A surface that mixes charged side chains with exposed aromatic and aliphatic ones sets a binder a chemical problem: it must cover the nonpolar parts without stranding the charges beside them. The surface here is a mostly helical site on a CdiI immunity protein domain-containing protein from Chryseobacterium, and the binder is a helical minibinder of 84 residues. No binder here was made or assayed, so structures and outcomes alike are computed predictions.

The target sequence is: METQITEVNRIIDTYLNFEFLSAIDEGQYKETVIEFFKNMDQLKARGLDKNDEFIRFINEIYYDRSEKFEEHPVYEERIQTVFSEITEYCSPPYFWTTPLEVYLKNKWGLLVNDDI

The starting binder is: GILKEVEDLFYYLMLRNAVKDKSDQKIMKASYRAIKKVKEALEENGASGDEGISEEDMATLKIFREELKKLVEKYLKEQAEAAQ

Predicted complex (target, then binder):
């Protein structure tokens, strides 16, 4: 799934890059989480799977960026929380096996309002 | 060779989310950096296998091999205890 991995990388760079994710307030972070998972859900619907290649890819990004964590604990917390969800290093409900709106409501307490 | 041994141990632990302790996570982060440094050096020199690895990097990889083995043993013991 090299093409989907490239798209995953683009989504991560758009929503979870260091400069943006470390700087936004909590309200903006919650909106970002909604948009990130909306984009990931489109790839899930097109057959993206939580296989070993995907998990390795996400972890490699995590380890590549880990040098920034010491001075940026907000970034570390936010990236780790989101990455734990897409690797399933977390407790239920799981993004991969739950409809998006139910997942965001039950895991994050967030409501997906179309174009609102 | 040693790079593959260290890589196999690292990715075994990583894919299983085996390491929870913060001090052990530092070992994972350092191991990743060492693996990446050696892979980049080998690619840069067009080399493969242990012969292309510097003495300094070889010593570093041997240290992390032993540290990662300890983490694997810890994880396997935890899994065995949970199965009882």
């Amino acid at each position: 799934m090299e093409t989907q991995i490239t798209e995953v990388n683009r989504i991560i760079d758009t929503y979870l890059n260091f400069e943006f994710l470390s700087a936004i307030d909590e309200g903006q972070y919650k909106e970002t989480v909604i948009e990130f998972f909306k984009n990931m859900d489109q790839l899930k619907a097109r057959g993206l799977d939580k296989n070993d290649e995907f998990i390795r890819f996400i972890n490699e990004i995590y380890y590549d960026r880990s040098e920034k964590f010491e001075e940026h604990p907000v970034y570390e917390e936010r990236i780790q929380t989101v990455f734990s969800e897409i690797t399933e290093y977390c407790s239920p409900p799981y993004f991969w096996t739950t409809p998006l709106e139910v997942y965001l409501k039950n895991k994050w307490g967030l409501l997906v309002n179309d174009d609102i | 060779g040693i790079l593959k041994e260290v890589e196999d141990l690292f990715y075994y632990l990583m894919l299983r989310n085996a390491v929870k302790d913060k001090s052990d996570q530092k070992i994972m982060k350092a191991s990743y950096r060492a693996i990446k440094k050696v892979k980049e050096a080998l690619e840069e020199n067009g080399a493969s296998g242990d012969e292309g690895i510097s003495e300094e990097d070889m010593a570093t990889l041997k240290i992390f091999r032993e540290e990662l083995k300890k983490l694997v043993e810890k994880y396997l013991k935890e899994q065995a205890e949970a199965a009882q």

Each candidate carries substitutions in the incumbent, the best binder so far, and is compared with it.

Does N17G/K29Y tend to improve or spoil binding to the target? It is predicted to improve it. On the binder's second helix, Lys29 lies against target Tyr63 and Ser66. Tyr29 keeps those contacts, reaches target Tyr62 and Phe69, and hydrogen-bonds to Tyr62. In the binder's loop, Gly17 only grazes target Tyr89, where Asn17 rested, while the backbone of binder Leu15 gains a hydrogen bond to that residue. A ring among aromatic neighbours plausibly explains the gain, though the substitutions are not separated. This candidate becomes the incumbent.

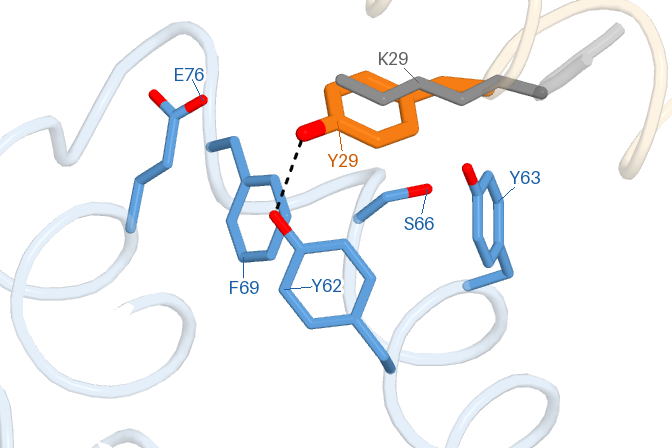
K29Y is shown with target Tyr62, Tyr63, Ser66 and Phe69, with the old side chain gray, the new one orange and the target blue. The close-ups each come from a single predicted structure, whose polar contacts are dashed; some don't hold up in repeat predictions, and the text doesn't count them.

How does F10I/R33M compare with the incumbent in affinity? It is predicted to fall far short, and it has no reliable placement on the target. In the incumbent, Phe10 on the first helix lies against target Tyr63, while Arg33 on the second only brushes target Ser66 and Glu67. Branched isoleucine may cover a tyrosine less well than a flat ring does, but R33M could also contribute.

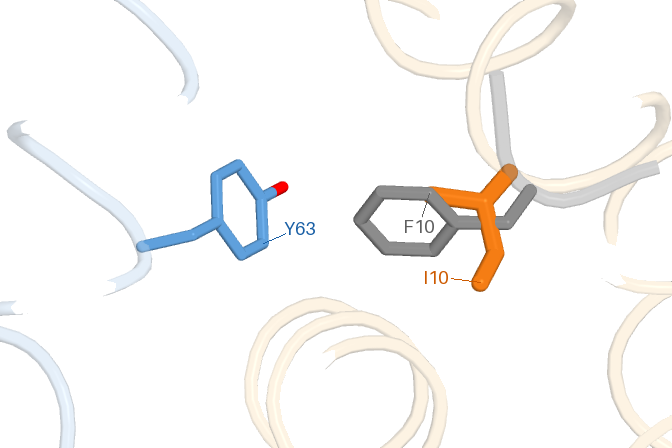
F10I is shown near target Tyr63, with the variant laid onto the incumbent's pose.

Does Y32H/K36P hurt binding? Yes, severely in the prediction, which finds no dependable binding arrangement. Both second-helix residues normally engage target Asp64: Tyr32 hydrogen-bonds to it while also contacting target Tyr63, and Lys36 forms a salt bridge. Histidine has a shorter reach, and proline removes the charge and may distort the helix.

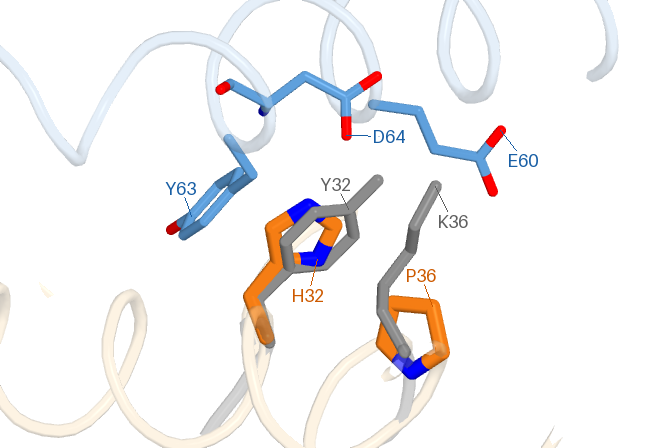
Y32H/K36P is shown near target Glu60, Tyr63 and Asp64, overlaid on the incumbent's pose.

What does F10P/L15A/K36G do to binding strength? Predicted strength drops sharply, and the binder's position becomes uncertain. The substitutions remove the ring beside target Tyr63, the leucine against target Ile55 and Arg56, and the salt bridge to target Asp64. Proline and glycine also tend to destabilize helices, so lost contacts and a weakened fold are both possible causes.

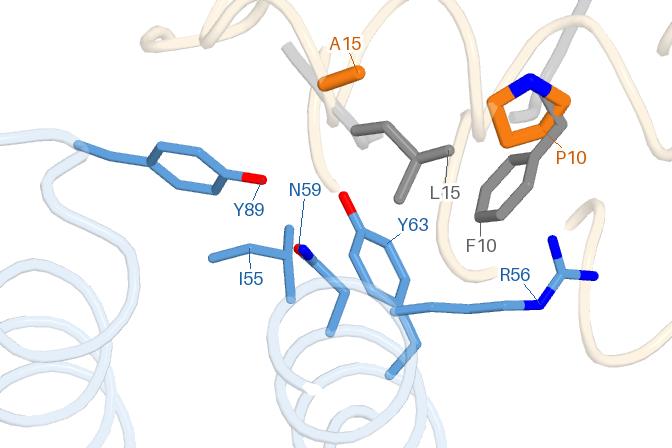
F10P/L15A is shown near target Ile55, Arg56, Tyr63 and Tyr89, overlaid on the incumbent's pose.

Is F10V/K20I/Y32R likely to improve or spoil binding? It is expected to spoil it badly, leaving no trustworthy model of the complex. Lys20, in the binder's loop, has no steady target contact, but Phe10 and Tyr32 both rest against target Tyr63. Arginine might in principle pair with target Asp64, yet removing both rings probably costs more than it could recover.

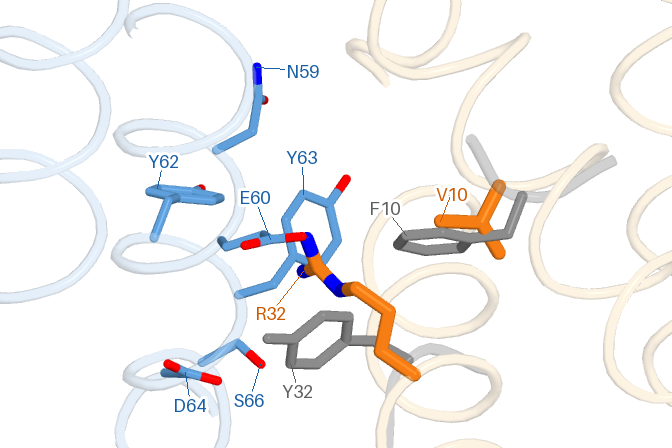
F10V/Y32R is shown near target Glu60, Tyr63 and Asp64, overlaid on the incumbent's pose.

Where does K4E/L15M/K69R stand against the incumbent? It outperforms it in predicted affinity. On the first helix, Met15 keeps the contacts Leu15 makes with target Ile55 and Arg56, retains the backbone hydrogen bond to target Tyr89, and also reaches target Asp52. Elsewhere, binder Gln25 gains a hydrogen bond to target Gln80. Binder positions 4 and 69 make no steady target contact before or after, so the longer, more flexible methionine is the likeliest cause, though it is not isolated. All three substitutions pass into the new incumbent.

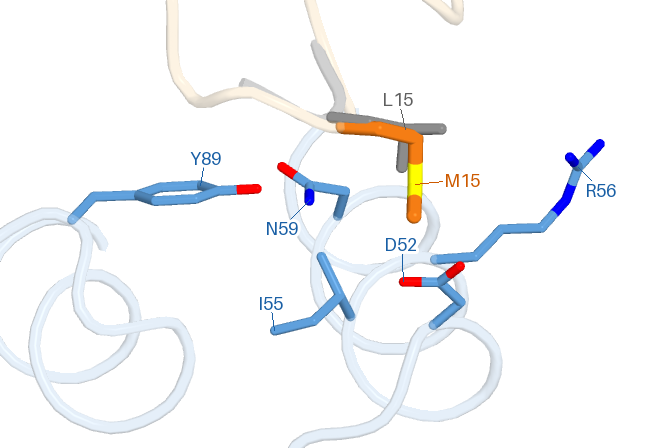
L15M is shown with target Asp52, Ile55, Arg56 and Tyr89.

Does F10H/R16H weaken binding? Yes, it is predicted to weaken it. On the first helix, His10 still lies against target Tyr63, and His16 skims target Tyr89 much as Arg16 does. Binder Tyr11, however, loses its hydrogen bond to target Glu60. A smaller, more polar ring may be a poorer cover for Tyr63, although the contacts do not settle the cause.

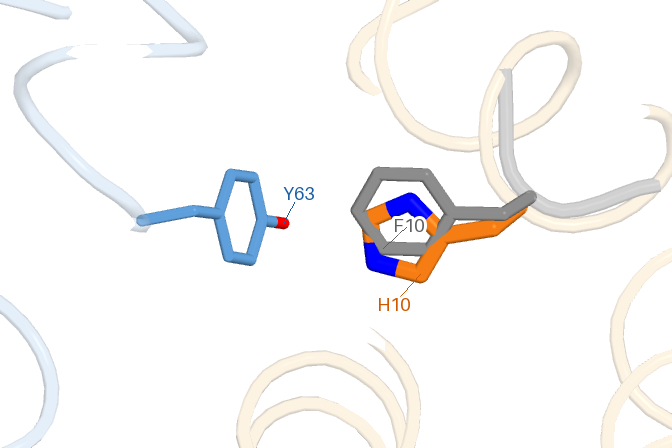
F10H is shown beside target Tyr63.

What is the impact of K22R/S31A on binding strength? Predicted strength is about the same, so the incumbent stays. On the second helix, Arg22 preserves the salt bridge that Lys22 makes with target Glu76, and position 31 has no steady target contact as serine or alanine. Either positive side chain appears to serve.

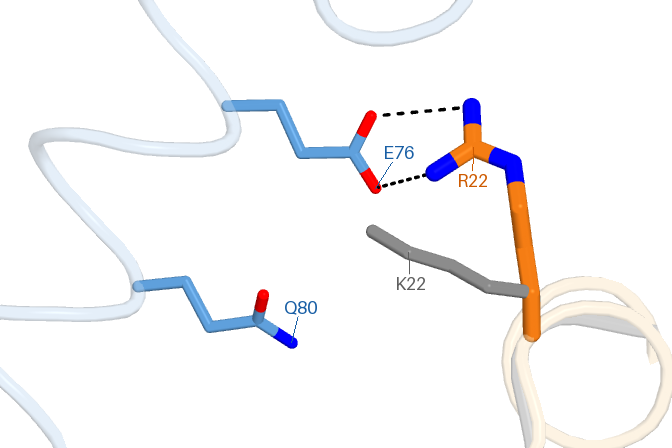
K22R is shown with target Glu76 and Gln80.

Does E44A/N45K tend to help or harm binding? In the prediction it seems to do neither, and it is not kept. Both positions lie on the second helix, away from the target. The hydrogen bond from binder Gln25 to target Gln80 disappears at no evident cost, which suggests that it contributes little.

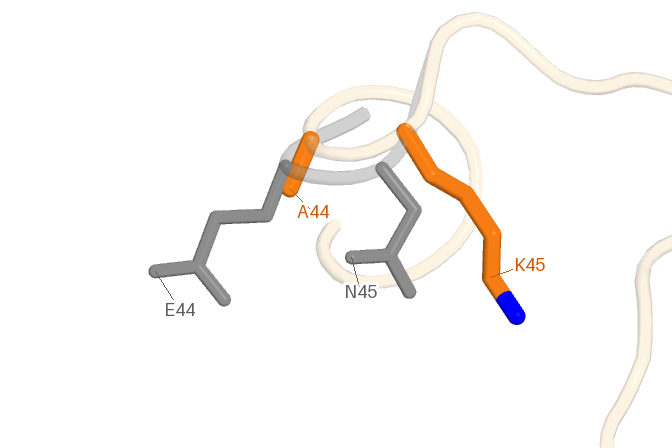
E44A/N45K is shown, with no target residue close enough to be drawn.

How does M15K/Q25L measure up to the incumbent? Its predicted affinity is far lower. Lys15 keeps the backbone hydrogen bond to target Tyr89 but gives up methionine's contacts with target Asp52, Ile55 and Arg56. Leu25 cannot hydrogen-bond to target Gln80 and only grazes it and Tyr63, and binder Tyr11 loses its bond to target Glu60. Since the Gln25 bond seems dispensable, suspicion falls on placing a positive charge beside an isoleucine and an arginine.

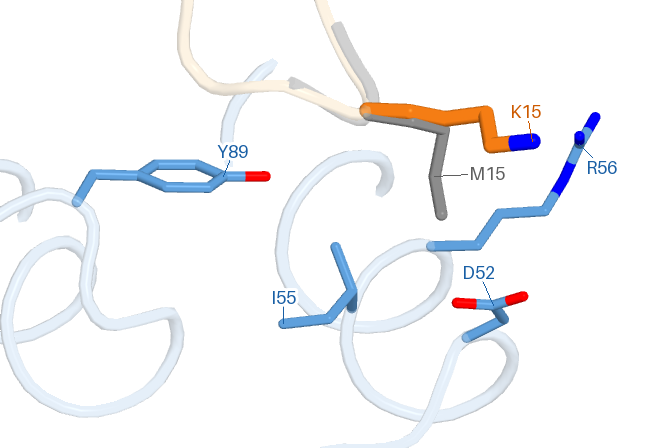
M15K is shown with target Asp52, Ile55, Arg56 and Tyr89.

Does M15L/Y29F/R33A hurt binding? Yes, the predicted loss is large. Leu15 no longer reaches target Asp52. Phe29 keeps the same neighbours as tyrosine but lacks the hydroxyl that bonds to target Tyr62, and Ala33 gives up arginine's faint contact with target Ser66 and Glu67. The bond from binder Gln25 to target Gln80 also goes, while binder Met14 gains contact with target Arg56. Several modest losses may add up, so the hydroxyl alone cannot be blamed.

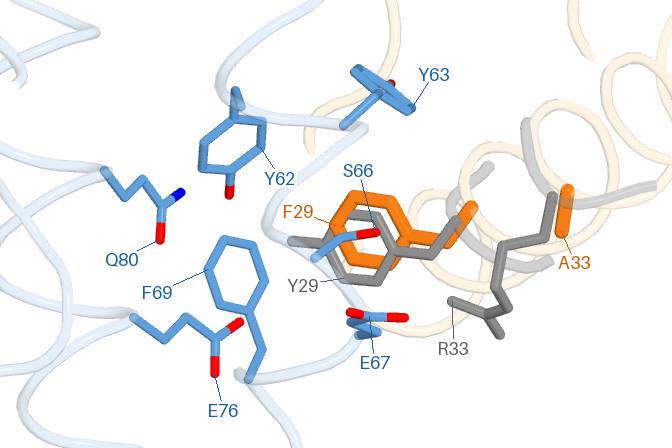
Y29F/R33A is shown with target Tyr62, Tyr63, Ser66, Glu67 and Phe69.

How does binding strength respond to M14R/M15Q? It is predicted to fall steeply, with no convincing placement of the binder. In the incumbent's first helix, Met14 lies against target Asn59 and Tyr63, Met15 covers target Asp52, Ile55 and Arg56, and both backbones hydrogen-bond to target Tyr89. Charged and polar replacements are costly to bury, which may undo this end of the interface.

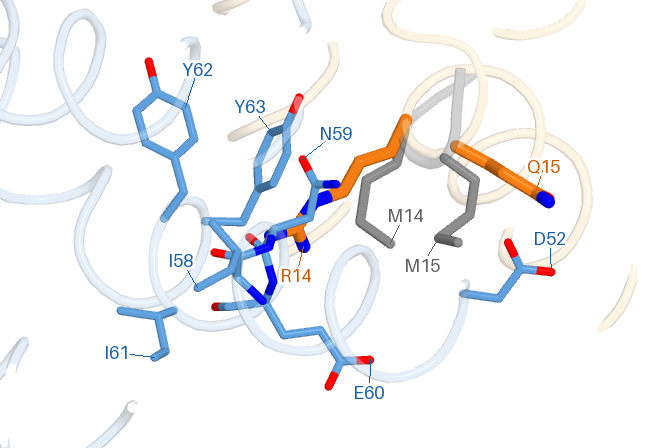
M14R/M15Q is shown near target Asp52, Asn59, Glu60 and Tyr63, overlaid on the incumbent's pose.

Would Y11N/M28F improve or spoil binding? It is predicted to spoil it greatly, and the bound arrangement becomes unclear. Binder Tyr11 normally rests against target Arg56 and hydrogen-bonds to target Glu60, while binder Met28 meets target Tyr63 from the second helix. Asparagine may be too short to replace those interactions, or a rigid phenylalanine may crowd the space around Tyr63.

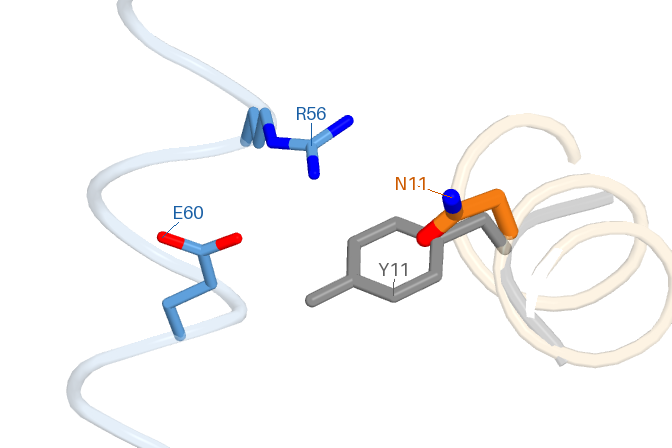
Y11N is shown near target Arg56 and Glu60, overlaid on the incumbent's pose.

How does F10M/Y11E compare with the incumbent? It matches it closely in predicted affinity and does not replace it. Met10 maintains contact with target Tyr63. Glu11 trades tyrosine's ring contact with target Arg56 and its hydrogen bond to target Glu60 for a salt bridge to Arg56, and the backbone of binder Met14 gains a hydrogen bond to target Asn59. Neither first-helix position, it seems, strictly needs a ring if the replacement engages the target suitably.

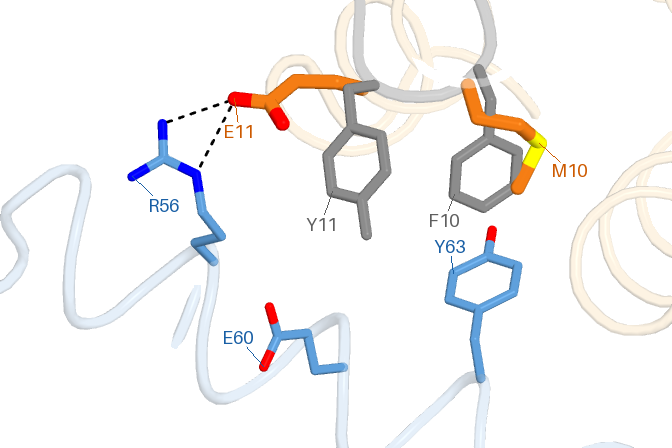
F10M/Y11E is shown with target Arg56, Glu60 and Tyr63.

Does M15L/K22Q impair binding? Yes, by a wide margin in the prediction. Leu15 loses both the contact with target Asp52 and the backbone hydrogen bond to target Tyr89. Gln22 reduces the salt bridge with target Glu76 to a neutral hydrogen bond. Binder Gln25 switches its hydrogen bond from target Gln80 to Tyr63, and binder Tyr11 adds contact with target Glu60, but these shifts apparently cannot offset a looser hold at both ends of the site.

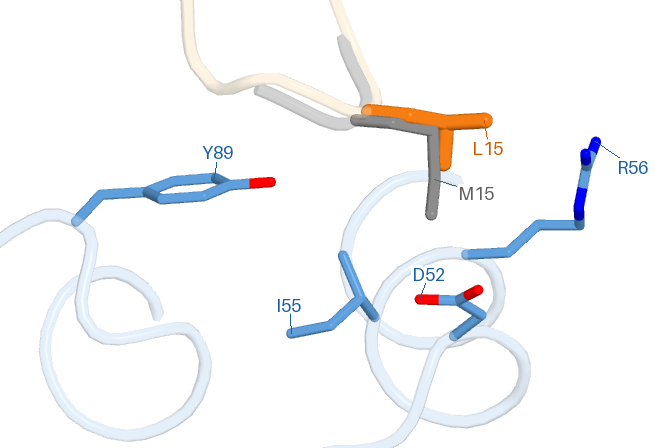
M15L is shown with target Asp52, Ile55, Arg56 and Tyr89.

What effect does M15L/V38A/F64K have on binding strength? Predicted strength decreases. Leu15 keeps its contact with target Arg56 and its backbone bond to target Tyr89, but loses target Asp52 and Ile55. Binder Val38 and Phe64, on the second and third helices, have no steady target contact, nor do their replacements, though changing them could loosen the binder's own fold. Every return to leucine fares worse, which supports methionine, but other substitutions always accompany it.

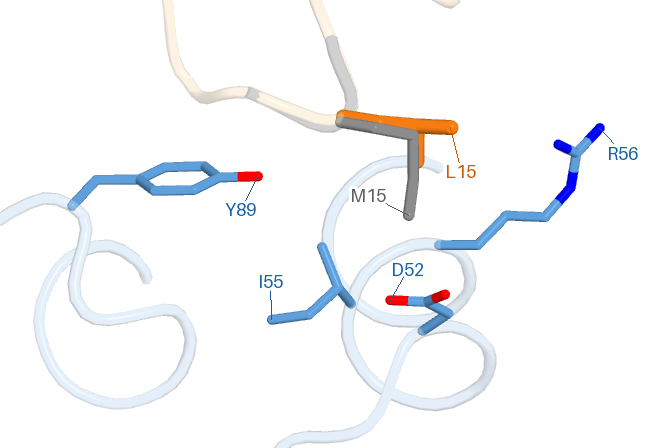
M15L is shown among target Asp52, Ile55, Arg56 and Tyr89.

The best design overall carries K4E/L15M/N17G/K29Y/K69R. It is predicted to bind far better than the starting binder, and its interface is modelled with confidence.

Its sequence is: GILEEVEDLFYYLMMRGAVKDKSDQKIMYASYRAIKKVKEALEENGASGDEGISEEDMATLKIFREELRKLVEKYLKEQAEAAQ

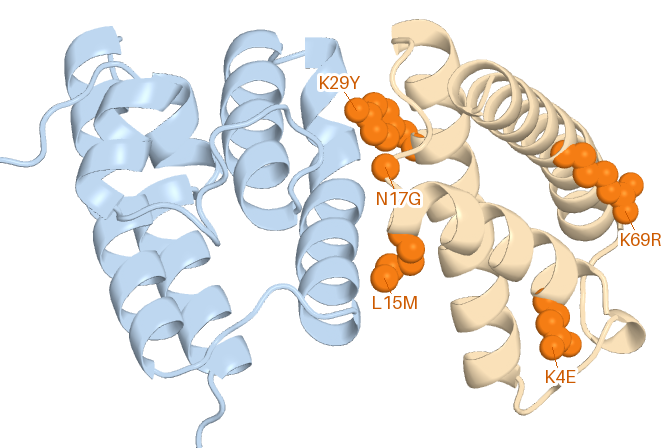
The final complex is shown with the target pale blue, the binder pale orange and the side chains that differ from the start as orange spheres.

The predictions favor a binder that surrounds target Tyr63 with sizeable nonpolar or aromatic side chains: phenylalanine or methionine at binder position 10, methionine at 14 and 28, and tyrosine at 29 and 32. Tyr29 also covers target Phe69 and hydrogen-bonds to target Tyr62, while Tyr32 bonds to target Asp64. Methionine is favored at 15, spanning target Asp52, Ile55 and Arg56, with the backbone at 14 and 15 bonded to target Tyr89. Around this centre, the models favor tyrosine or glutamate at 11 for target Arg56, lysine or arginine at 22 for target Glu76, and lysine at 36 for target Asp64.

With the caveat that substitutions always come in groups, the predictions disfavor proline or glycine in the contacting helices, short branched residues or histidine at 10, polar or charged residues at 14 and 15, replacing Tyr32, and removing the positive charges that face the target's acidic side chains.